Designing a minibinder for 2''-aminoglycoside nucleotidyltransferase

The starting design is a 63-residue, three-helix minibinder against 2''-aminoglycoside nucleotidyltransferase from Klebsiella pneumoniae. Every structure and binding effect here is computed, not measured.

Target: MDTTQVTLIHKILAAADERNLPLWIGGGWAIDARLGRVTRKHDDIDLTFPGERRGELEAIVEMLGGRVMEELDYGFLAEIGDELLDCEPAWWADEAYEIAEAPQGSCPEAAEGVIAGRPVRCNSWEAIIWDYFYYADEVPPVDWPTKHIESYRLACTSLGAEKVEVLRAAFRSRYAA

Starting binder: REYVVIRAIDEALKEFLKEMKEKGKTEELFKVFREVKEKFKKNPEGYSFPEILKILEEKVKKL

Modelled complex:
């Protein structure tokens, strides 16, 4: 278990709690959080944040000794020490925050995952898997780094093959034109 | 389709970042990615993602 990343995640989430700022663990750490176990070493920490409150997340990053590294089209990269944060905004959509273009329910209000015994908010299985579809639509999975293949398989098994195929059909339908 | 490819490009950036941080070339890497993304955005139908990735790999090797 990478205790450095776990400690950092908990520090970030504790600082966010003090501000009543909801954050969602995404990506590889979200898979592990939902499974309740660490399945591999992670290269980065994926976070989803309320888009209108980006400045508060940036303040937490700076308080912990980090900085914003780069603006992405769909978010930003930050670092704290040697750890990379990949941050993506979600926006309020009627009753909940939602990641743009992701399936509804992407940012559940309840803490549905656990990291080192602590409940954490994390993105839905559908939203996690949807991110893989962006890459898979352009690059066959056989050409992916091994870590992505294994993480994708774990997430798909967890959601179930039938639901994954429904989700893939929805993805293809949205971006087919 | 442009949206999908841009998302894939941003994900690919993370694969290069580890090596470039070790070389002290992080800012140069980000500049390469911005330039290539802008080239793609100006002509999205003129490039596939594998072609974009090849361009990125060639430019990064020069760093």

Helix 1 makes most of the interface. Its Y3, V4 and A8 lie against target tyrosines, while its R7 pairs with target E88 and D131, and its K14 with target D44, D46 and D86. Helix 2 meets the target around M69 to D73, and helix 3 contributes F49.

Q: What do V4→S, A8→T and P50→A do to the binder?

A: Predicted affinity rises sharply, and this design becomes the parent, the base for further mutations. In helix 1, S4 gives up valine's contacts with target F171 and Y175 but hydrogen-bonds to target E138. T8 keeps target Y135 and also reaches E138, which position 50 in helix 3 stops brushing. Small hydroxyl groups may suit this acidic spot, though no mutation is tested alone.

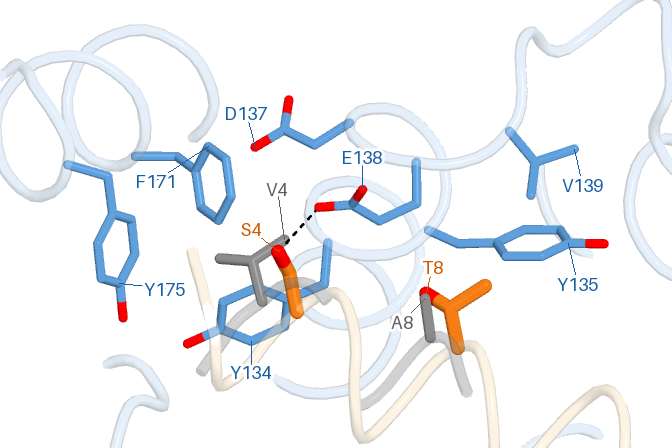
V4→S and A8→T near target Y134, Y135 and E138, with old side chains gray, new ones orange and target residues blue. Throughout, dashed lines are the polar contacts of just the one model drawn; the discussion ignores those that don't recur across predictions.

Q: How do T8→R and E15→W fare?

A: The design ranks worse and is dropped. R8 adds a salt bridge to target D131, but farther along helix 1, W15 loses glutamate's bridge to target K147 and finds no steady partner. That loss, or arginine's bulk, may outweigh the gain.

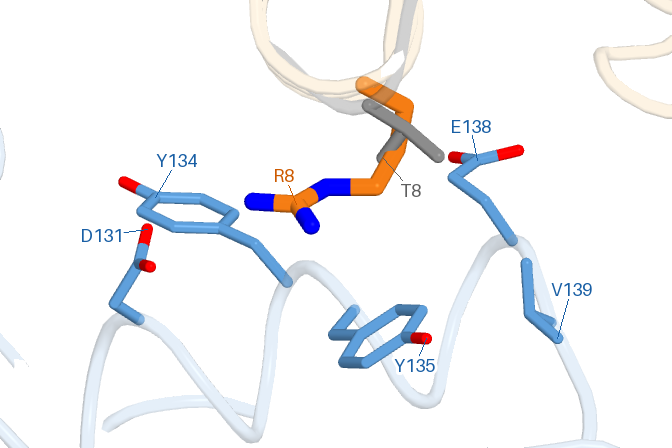
T8→R beside target D131, Y135 and E138.

Q: What about E2→L with S4→A?

A: Predicted affinity is far lower, so the parent stays. Position 2 has no steady target contact either way. A4 still touches target Y134 but cannot hydrogen-bond to target E138, making the missing hydroxyl a plausible cause.

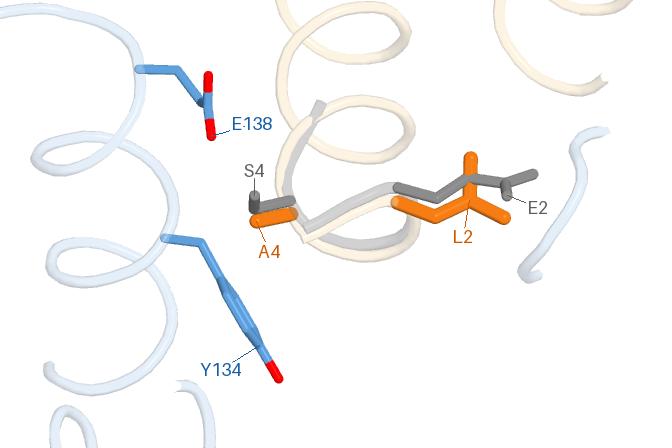
S4→A and E2→L with target Y134 and E138.

Q: What happens with S4→T and F49→Y?

A: This pair is expected to reduce affinity and is not kept. T4 retains serine's hydrogen bond to target E138, and Y49 rests on target E138 and V139 as phenylalanine does. The contacts do not explain the decline.

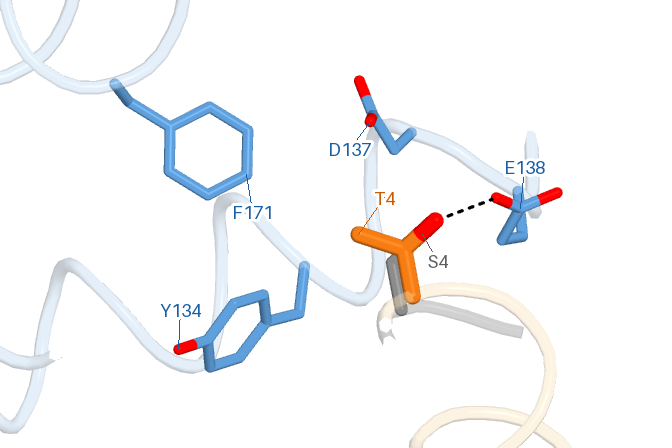
S4→T among target Y134, D137, E138 and F171.

Q: How do T8→I and F30→R compare with the parent?

A: They rank far worse and are set aside. I8 touches the same target residues as threonine, but the binder's S4 loses its hold on target E138. In helix 2, R30 gains a salt bridge to target E70 while leaving target M69, a nonpolar partner probably better suited to phenylalanine.

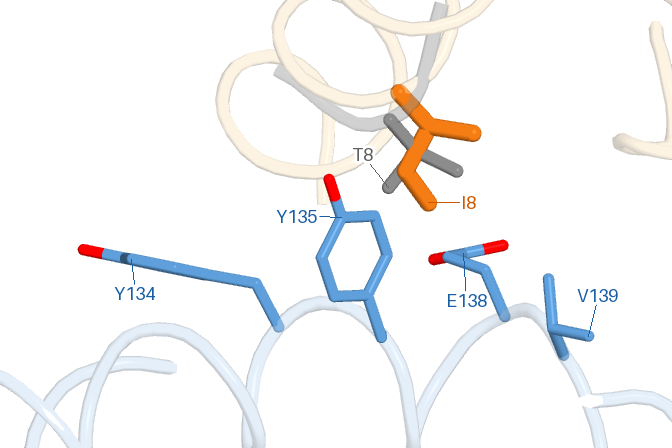
T8→I near target Y135 and E138.

Q: What comes of Y3→V, E11→K and F49→Y?

A: Predicted affinity is about the same, and the parent stands. E11 sits near the like-charged target D86, whereas K11 bridges to target D46 and D86. However, V3 loses target Y74, A100 and E101, and the binder's K14 loses its bridge to D46. Contacts at position 49 are unchanged. Gains and losses may cancel.

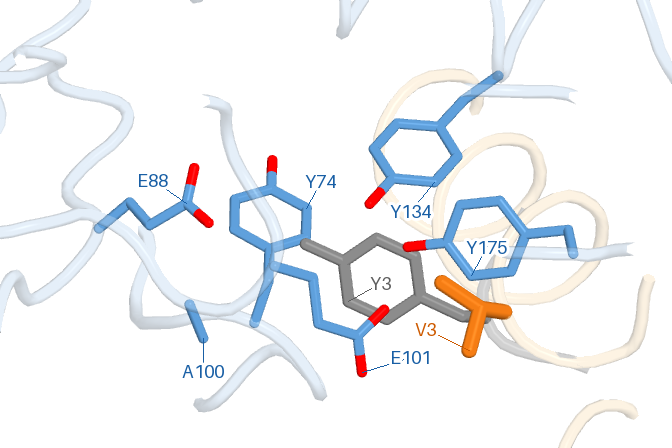
Y3→V with target Y74, A100, E101 and Y134.

Q: And S4→Y with T8→H?

A: Predicted affinity falls steeply, leaving the parent in place. Y4 lies against target W130, D131 and Y134, and H8 hydrogen-bonds to target D131, but both positions lose target E138. The rings may be too large to preserve the seating of helix 1.

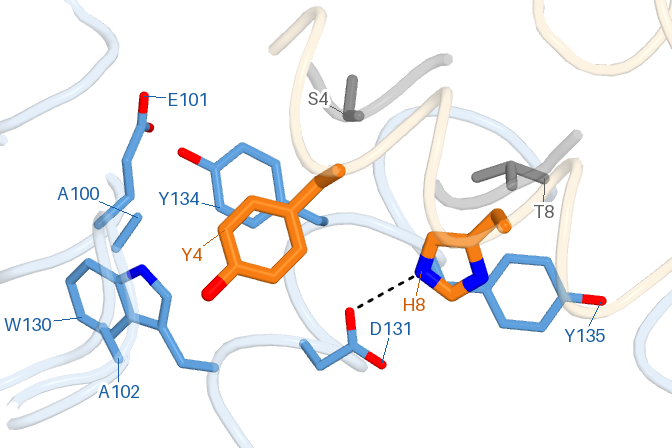
S4→Y and T8→H near target W130, D131, Y134 and Y135.

Q: Where do R1→S and F49→Y lead?

A: The design ranks slightly better and becomes the parent. At the binder's tip, R1 only grazes target E138, and S1 grazes target D137, E138 and Y175. Position 49 keeps its partners, while the binder's S4 moves its hydrogen bond from target E138 to D137. None of this clearly explains the small gain.

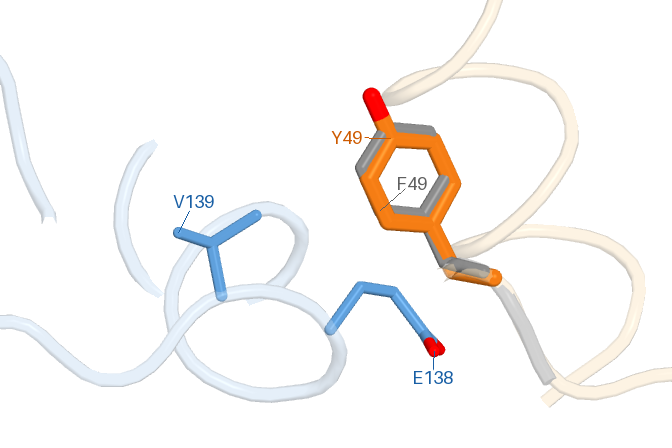
F49→Y beside target E138 and V139.

Q: What is the effect of S4→L and K14→V?

A: They are expected to reduce affinity greatly and are discarded. L4 reaches target Y175 but forfeits the hydrogen bond to target D137. Short, uncharged V14 loses lysine's salt bridges to target D44, D46 and D86. Both mutations remove polar partners from acidic groups, and either could be costly.

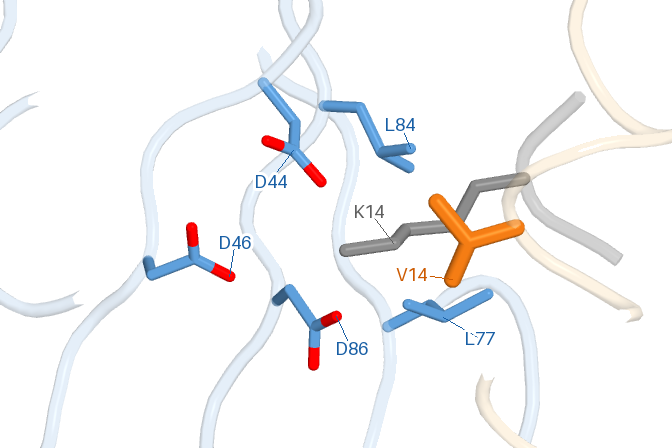
K14→V with target D44, D46, L77, L84 and D86.

Q: How does a design with D10→V, K18→D and F30→K rank?

A: Far worse, so the parent remains. In helix 1, V10 removes a like charge near target D73, but D18 turns a salt bridge with target D43 into likely repulsion. K30 leaves target E70 and bridges to target E79, close to the positive target R67. The new repulsions may mask any benefit from valine.

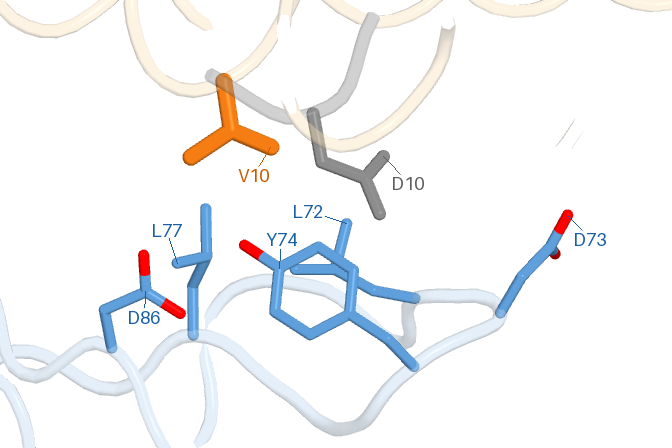
D10→V near target L72, D73 and Y74.

Q: What follows from K14→W, R34→Q and K41→N?

A: Predicted affinity is much lower, and the design is dropped. In the parent, K14 bridges to the target's aspartate cluster, while R34 and K41 in helix 2 pair with target E70 and D73, respectively. Removing these charges probably hurts, but the modelled placement is too uncertain to describe new contacts.

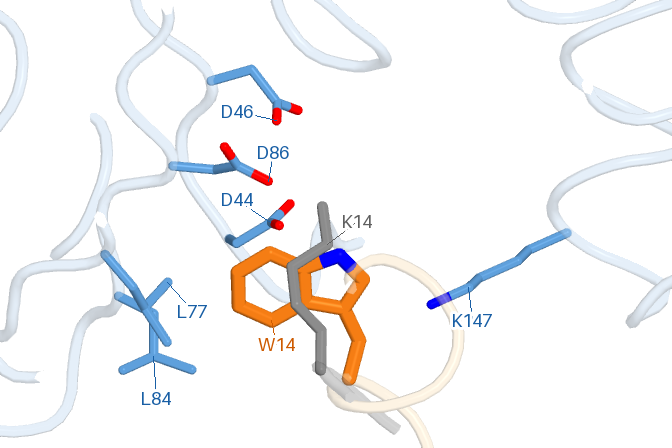
K14→W with target D44, D46, D86 and K147.

Q: What about Y3→V with K41→N?

A: Predicted affinity hardly moves, and the parent is retained. V3 keeps target Y134 and trades target Y74 and E101 for Y175. N41 loses the salt bridge to target D73. Neither the ring nor this bridge seems essential.

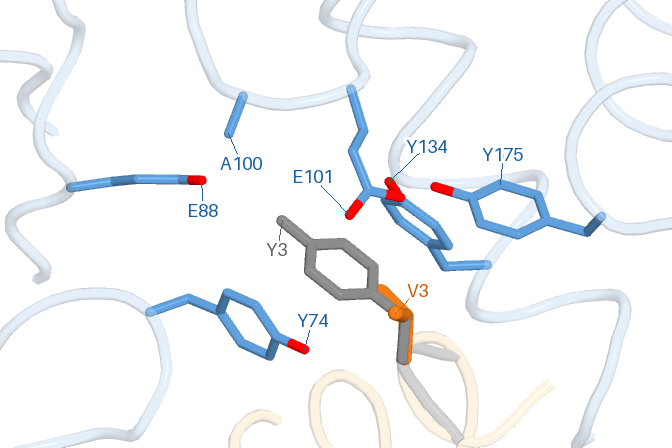
Y3→V among target Y74, E101, Y134 and Y175.

Q: How do E15→W and F30→Y perform?

A: Predicted affinity falls, and neither is kept. W15 touches target P145 instead of bridging to target K147, and the binder's K14 loses some packing. Y30 preserves the contacts with target M69 and E70. Both designs containing W15 rank worse, which casts suspicion on it without isolating it.

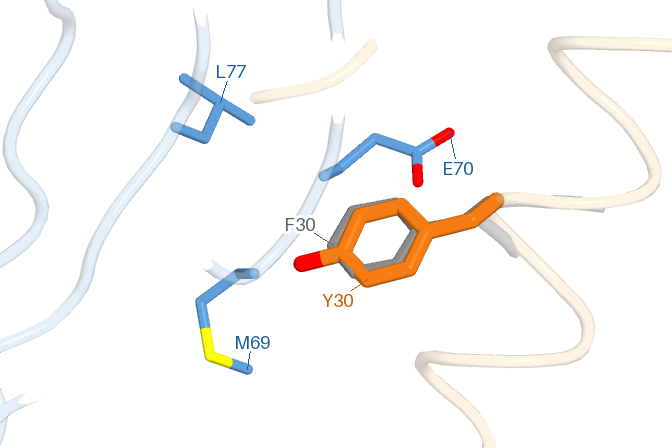
F30→Y beside target M69, E70 and L77.

Q: What do Y3→V and E11→R do together?

A: They are expected to enhance affinity slightly, and both are kept. V3 holds target Y74 and Y134 but loses target E101. R11 replaces glutamate's likely repulsion from target D86 with a salt bridge to target D131 and contact with target Y135. Since the other V3 designs change little, arginine's better charge match is the likelier contributor, though it is never tested alone.

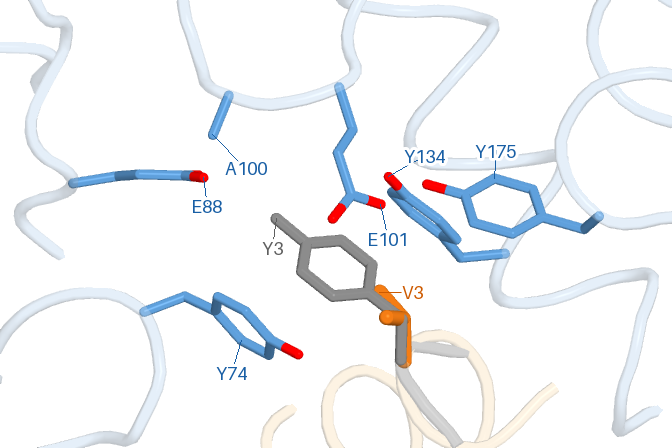
Y3→V near target Y74, E101 and Y134.

This last design is the best overall and ranks far better than the start. It carries R1→S, Y3→V, V4→S, A8→T, E11→R, F49→Y and P50→A.

Final binder: SEVSVIRTIDRALKEFLKEMKEKGKTEELFKVFREVKEKFKKNPEGYSYAEILKILEEKVKKL

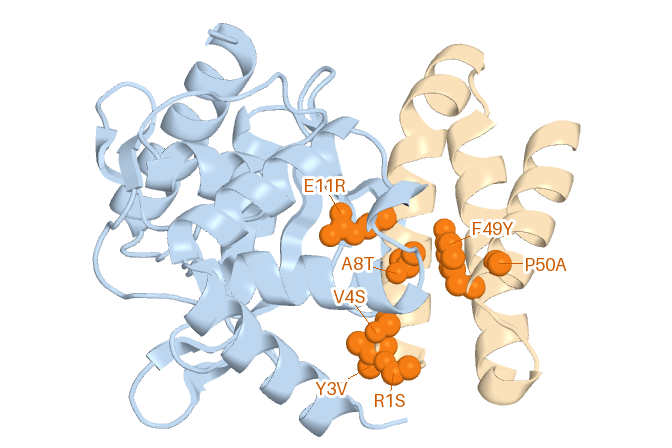
The final complex, with the target pale blue, the binder pale orange and side chains that differ from the start as orange spheres.

Because the mutations come in groups, the preferences at single positions are inferences. The predictions favor small hydroxyl side chains where helix 1 meets target Y134 to E138: serine at binder position 4 and threonine at 8. They also favor positive charges facing the target's acids, with K14 at the aspartate cluster and probably R11 at target D131, alongside the unvaried R7. The binder's E15 appears worth keeping opposite target K147, as does its F30 against target M69. Binder position 3 tolerates valine, 41 asparagine, and 49 either phenylalanine or tyrosine. The predictions argue against bulky or purely nonpolar side chains at 4 and 8, uncharged replacements at 14, tryptophan at 15, positive charge at 30, and an acid at 18 beside target D43.